Predicted effects of interface edits in a minibinder against a barstar-domain protein

The target is a Flavobacteriaceae protein containing a barstar (barnase inhibitor) domain. Its binding site spans helices and loops, where aromatic side chains lie among lysines and asparagines.

Target sequence: MNYQGIVLFNNVDHFDKAINNYEDNDAKIIEFDIEEISNSQQLHFELKSRLYLPSYYNNTFESLLECMLEYEIDEDGLVLIFEQMDKLPFKNLYSLLDVFATVAKAKQEEGLKFVVLAQVDNAYFKLYKPLNTPDFICWNEKEKK

Starting 63-residue minibinder: NEIKITEEEGQELGEALFDYLWDLMEEAEELEGEFGQEFVDAVDDITNNIMNDFHILIEELLQ

In silico complex, binder last:
Amino acid sequence: MNYQGIVLFNNVDHFDKAINNYEDNDAKIIEFDIEEISNSQQLHFELKSRLYLPSYYNNTFESLLECMLEYEIDEDGLVLIFEQMDKLPFKNLYSLLDVFATVAKAKQEEGLKFVVLAQVDNAYFKLYKPLNTPDFICWNEKEKK
Amino acid sequence: NEIKITEEEGQELGEALFDYLWDLMEEAEELEGEFGQEFVDAVDDITNNIMNDFHILIEELLQ
């Protein structure tokens, strides 16, 4: 498990196994509950709450990027977990993934591990618009092809 | 004749729709001050429904 950035899963058993592997390797795990997120305001509230983002976070994706670029990640790494991530409204989903991919690239340059495990219910899930940092999103290897 | 499209054609249509709905959503957000959050939420629901229906349509055409 040497992923950096966003890893997509459709198979729940593969997703759960990946989570267990990261837990067994002492990574910091933060899980987000998409069922509690139905709009942009709830998304930003959940992000601020779960990540303990600083007071200058202003509920924008620009602010999220700034906060996450300065987010302290220890030697064991940080893993964010999103179940049913394709339930997010498409604009919020794209913006969030784009921030995470950009952060993953920046953290890799610092030698820090940052991984987002994202399960999607739709087996045909597809980003029709490439992320601005496209090399930091992939399907889990067992689900490629 | 059955209508079939290539995966590349589906991708091009998807990108165009994504960009159009994104711009529509940005315009709706700019109008929040005039028409309120309920208007923005309604446009958000419509655009997400369109994107979801597009996914279903494309999968049928690729088969």

Two binder helices meet this site. On helix 1, F18, L21 and W22 gather around target F90, while D19 and E29 form salt bridges with target K129 and K91, respectively. On helix 2, N48 hydrogen-bonds to the backbone of target F90, and M51, F54 and H55 lie against target Y128.

Nothing here is measured; all structures and outcomes are computed. Each mutant is made from and compared with the reference, the best design so far.

Mutant 1. Predicted binding under E26T + D44N is improved. On helix 1, E26 only grazes target K91, whereas T26 hydrogen-bonds to it. On helix 2, neutral N44 rests more fully on target P89 than the aspartate does and can donate a hydrogen bond, here to the backbone of target S38. Binder Q37 and D41 also gain contacts with target N39. This comparison cannot separate the edits, and both enter the reference.

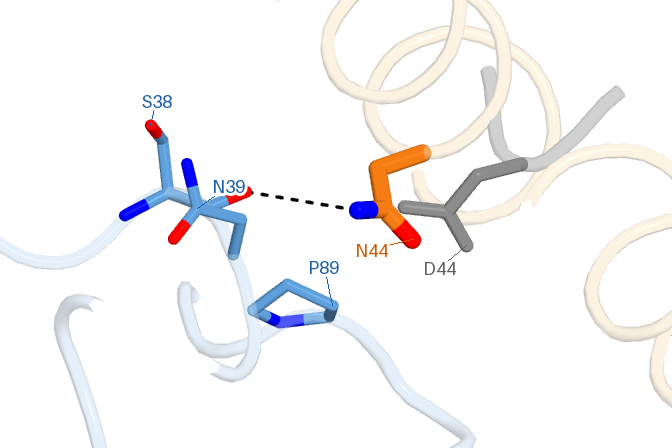
D44N beside target S38, N39 and P89, with the old side chain gray, the new one orange and target residues blue. The close-ups each come from a single predicted structure, whose polar contacts are dashed; the text follows the consensus of the predictions, so the two can differ.

Mutant 2. Against the reference, the modelled binding of N52Q is judged equivalent. N52, on helix 2, bonds to target N122 through its own backbone. The longer glutamine adds hydrogen bonds to target N122 and the backbone of target D86, but binder N48 loses its bond to the backbone of target L88. These changes may cancel, and N52 stays.

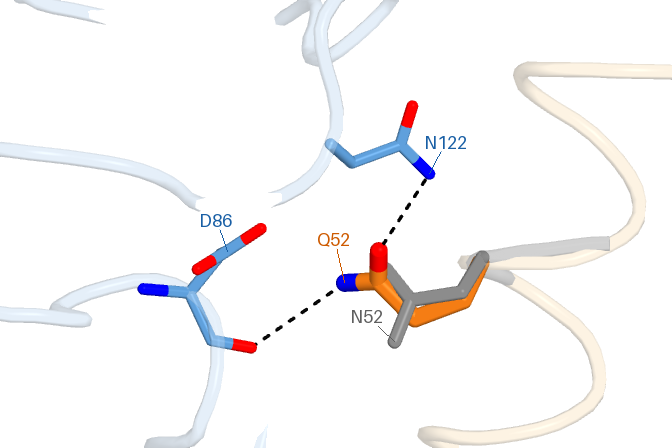
N52Q with target D86 and N122.

Mutant 3. The predicted outcome of D41N + N48R + N52K + F54H is a large loss of binding. The compact N48 amide hydrogen-bonds to the backbone of target K87, L88 and F90; the long arginine keeps only the first of these. N41 and K52 give up bonds to target N39 and N122, while H54 remains on target Y128. Lost hydrogen bonds and added positive charge near a lysine-rich site may both contribute. None of these helix 2 edits is kept.

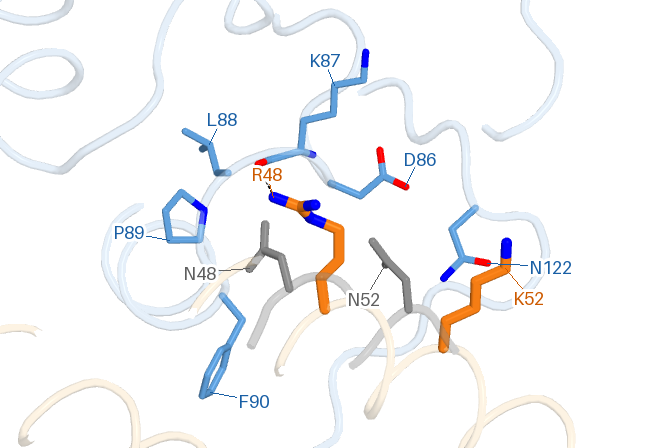
N48R + N52K with target D86 through F90 and N122.

Mutant 4. Computed binding under F18E + L21Y + N44T + N52G is severely impaired. In the reference, F18 lies against target F90, Y94 and K129, and L21 against target F90. The mutant cannot be placed reliably on the target, so its contacts are unknown. A charge in this aromatic cluster is a plausible cause, as is a helix-weakening glycine, but no edit is isolated. The reference stands.

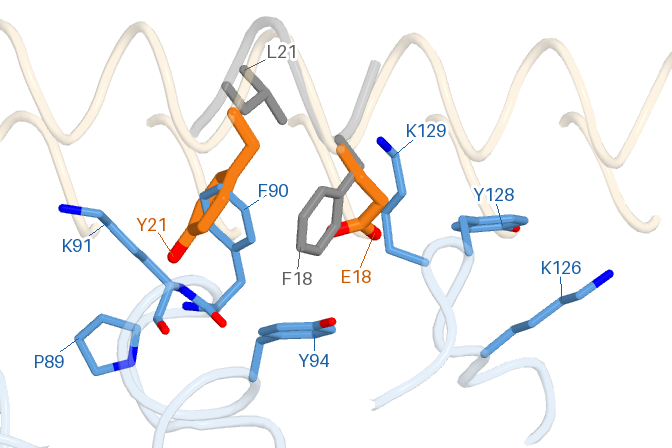
F18E + L21Y laid onto the earlier design's pose, near target F90, Y94 and K129.

Mutant 5. L21W + I56N is predicted to bind worse than the reference. Tryptophan, like leucine, meets target F90. On helix 2, N56 trades the nonpolar contact of isoleucine with target Y124 for a hydrogen bond to target N122, and binder M51 leaves target Y128. Reduced cover of these tyrosines may explain the decline, although bulk at position 21 could also matter. Both edits are dropped.

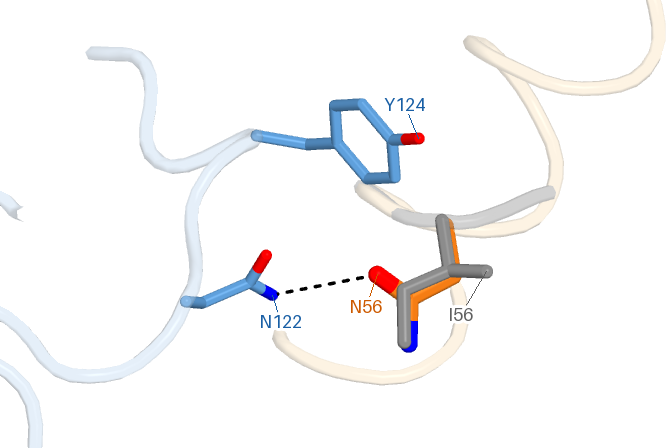
I56N with target N122 and Y124.

Mutant 6. The expected outcome of D41H is a loss of binding. The aspartate hydrogen-bonds to target N39, whereas the histidine ring leans on target S38, and binder Q37 also parts from target N39. The small carboxylate appears to suit this loop better than a ring, and D41 is retained.

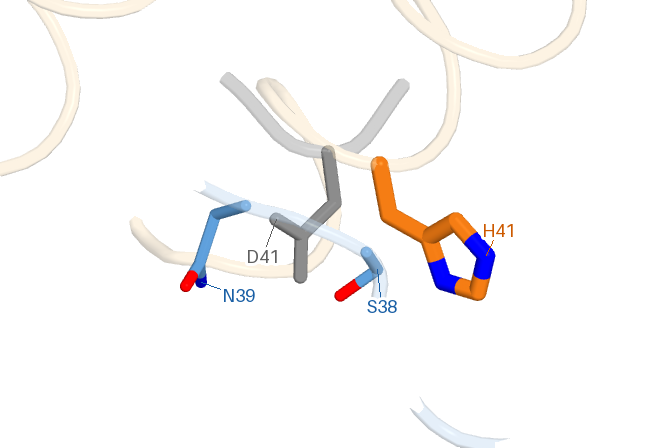
D41H with target S38 and N39.

Mutant 7. Modelled binding under D19Q + T26Q + N52Y + I56V is impaired. Neutral Q19 loses the salt bridge to target K129, and Q26 the hydrogen bond to target K91. Y52 touches target N122 without the former backbone bond, and the shorter V56 scarcely reaches target Y124. Several small losses probably accumulate, and the set is discarded.

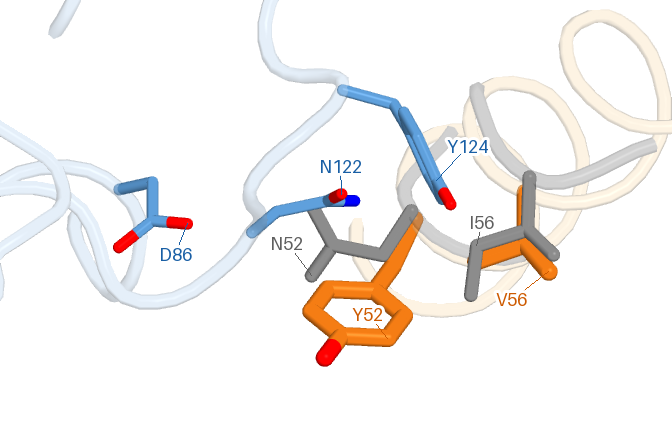
N52Y + I56V with target D86, N122 and Y124.

Mutant 8. For L21W + N48W, predicted binding is judged far worse than that of the reference. W21 still meets target F90, but W48 replaces the asparagine's bonds to the target backbone with nonpolar contacts to target F90, L93 and F125. Contacts change along both helices, including loss of the bond from binder Q11 to target K126. The added bulk may force a poorer overall fit, and neither edit is kept.

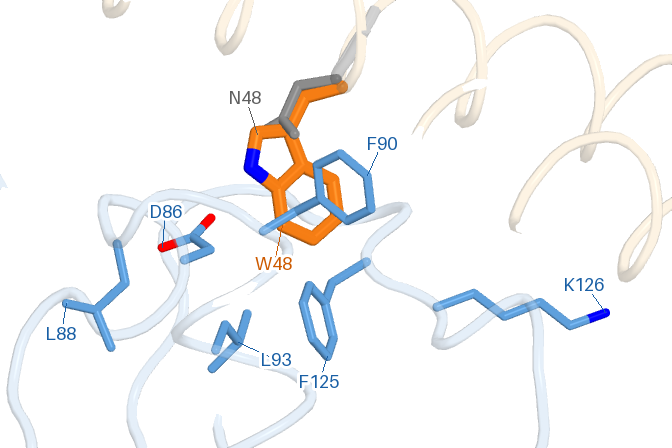
N48W near target F90, L93 and F125, with the old binder laid onto the new pose.

Mutant 9. The computed outcome of H55M is a gain in binding. H55, on helix 2, touches target N122, Y124, F125, K126 and Y128, hydrogen-bonding to the last. Methionine keeps only the aromatic partners, and binder N52 gains a hydrogen bond to target N122. A flexible, nonpolar side chain seems to fit these rings well enough to outweigh the lost bond. H55M joins the reference.

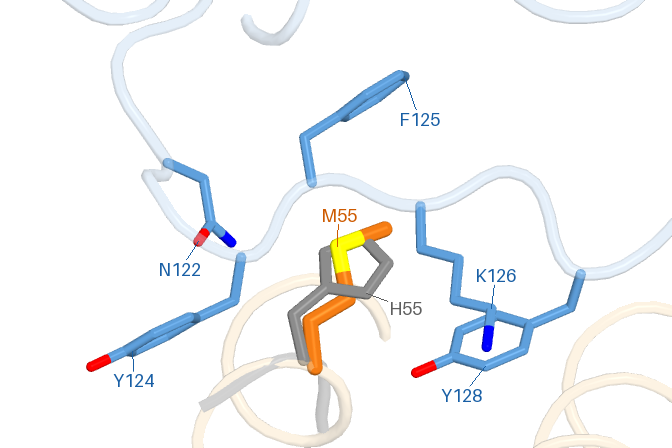
H55M with target N122, Y124, F125, K126 and Y128.

Mutant 10. Binding under W22Y + N44D is predicted to be impaired. The broad W22 ring spans target F90, K91 and Y94, whereas tyrosine reaches only the lysine. D44 stays on target P89 but loses the bond to the target S38 backbone, and binder Q37 and D41 release target N39. Either edit could be responsible, so W22 and N44 remain.

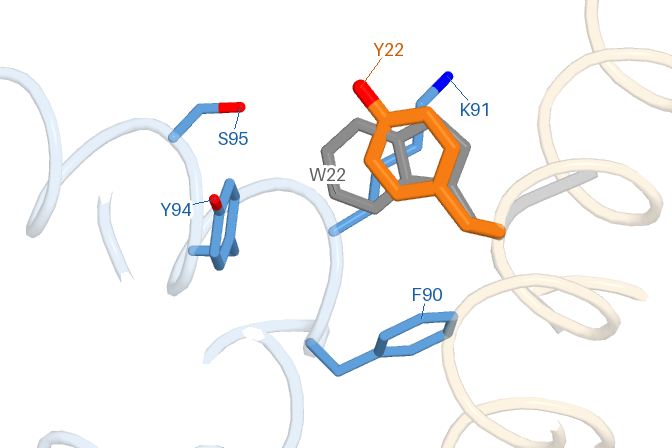
W22Y with target F90, K91, Y94 and S95.

Mutant 11. L24I + T26E is judged equivalent to the reference in modelled binding. Position 24, on helix 1, has no persistent target contact with either side chain. E26 lies against target K91 without the threonine's hydrogen bond. That bond therefore seems dispensable, which indirectly points to D44N as the more useful edit in mutant 1. The reference is unchanged.

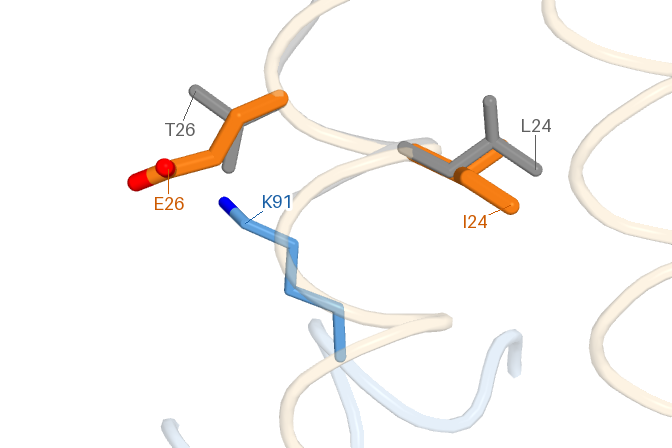
L24I + T26E with target K91.

Mutant 12. The predicted outcome of L24I + M25V + N52H + E59N is a gain in binding. H52 preserves hydrogen bonding to target N122, adds a bond to the target D86 backbone and sets its ring against both residues. V25 and N59 maintain contact with target K91 and Y124, respectively, and I24 stays off the interface. Binder D41 and N44 lose their bonds to target N39 and S38, so those bonds appear not to be essential. The polar histidine ring offers a plausible explanation, but its effect is not isolated. All four edits enter the reference.

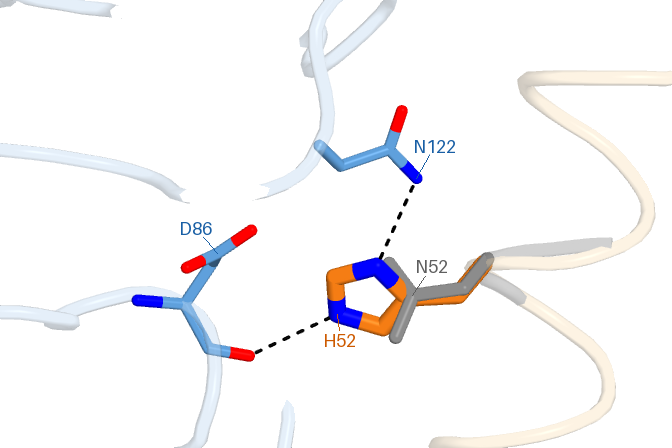
N52H with target D86 and N122.

Mutant 13. Expected binding under F54T is preserved. The small threonine gives up most of the phenylalanine's contact with target Y128, but binder M55 and I58 gain contact with that ring. These helix 2 neighbours may compensate. The reference keeps F54.

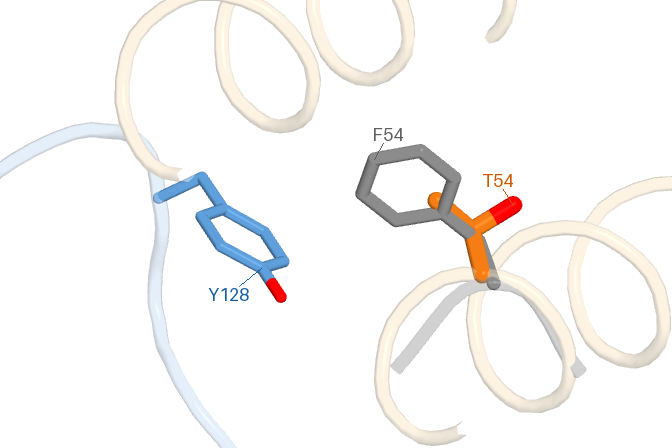
F54T with target Y128.

Mutant 14. Compared with the reference, E15A is predicted to bind about equally well. E15, on helix 1, lies along target Y128 and K129 without forming a salt bridge. Alanine only brushes them, while binder Q11 gains contact with the tyrosine. The glutamate appears to contribute little, but the edit is not adopted.

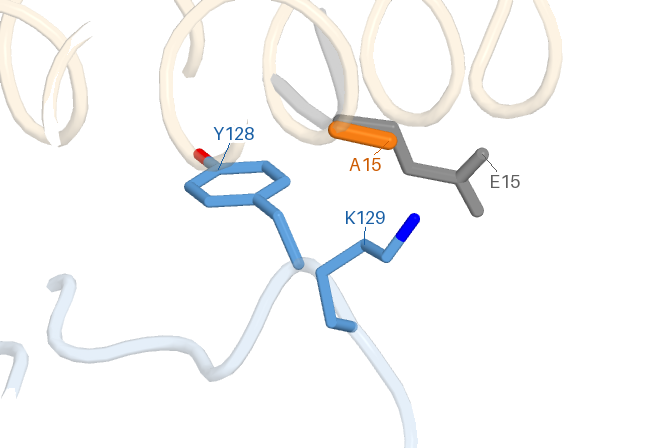
E15A with target Y128 and K129.

Mutant 15. The modelled outcome of E15Q + F18R is a large loss of binding. R18 abandons the phenylalanine's contacts with target F90, Y94 and K129 and bonds to the backbone of target L127 and Y128. Q15 also bonds to the target Y128 backbone, while binder D19 loses its salt bridge to target K129. Since position 15 tolerates alanine, removal of the F18 ring is the likelier cause, with new hydrogen bonds apparently a poor substitute. Both edits are discarded.

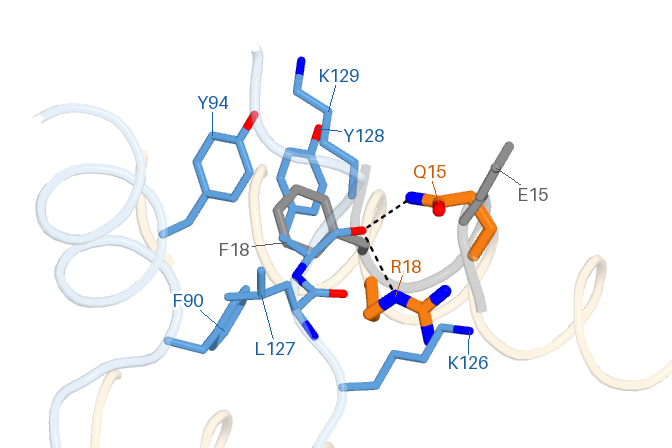
E15Q + F18R with target F90, Y94 and K126 through K129.

Mutant 16. Predicted binding under V25E is impaired. Valine, on helix 1, touches target K91; glutamate also reaches target F90 and bonds to the lysine's backbone. On the other helix, however, binder H52 loses its hold on target D86. That loss, or the cost of placing a charge beside an aromatic ring, may outweigh the added contacts. V25 stays.

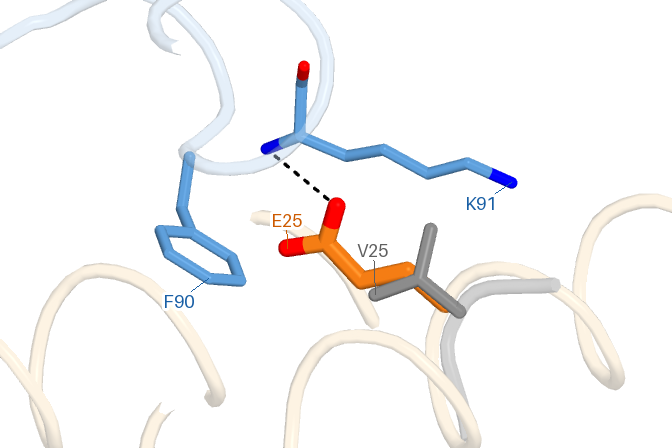
V25E with target F90 and K91.

The best design overall is mutant 12, which carries L24I + M25V + E26T + D44N + N52H + H55M + E59N relative to the start. Its predicted binding is far better than that of the starting design, and its interface is modelled with confidence.

Final sequence: NEIKITEEEGQELGEALFDYLWDIVTEAEELEGEFGQEFVDAVNDITNNIMHDFMILINELLQ

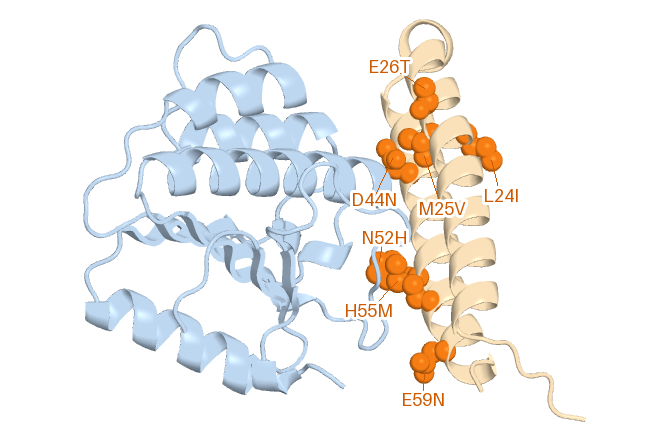
The final complex, with the target pale blue, the binder pale orange and side chains that differ from the start as orange spheres.

The predictions favor nonpolar cover for two aromatic patches on the target. Binder F18 and W22 supply large rings against target F90 and Y94, with L21 alongside. At target Y124 and F125, flexible M55 is the one individually demonstrated improvement, and binder I56 adds nonpolar contact with the tyrosine. Around these patches, the favored designs use compact polar residues: N48 for the backbone of target L88 and F90, H52 for target D86 and N122, and N44 beside target P89. Acidic D19 and E29 pair with target K129 and K91, while binder positions 15, 24, 26 and 54 tolerate some change.

The predictions disfavor histidine at binder position 41 and glutamate at 25. On the less direct evidence of combined edits, they also disfavor charge at 18, large aromatics at 21, a smaller ring at 22, bulky residues at 48 and smaller or polar residues at 56. An extra hydrogen bond appears to be worth little when it displaces existing packing.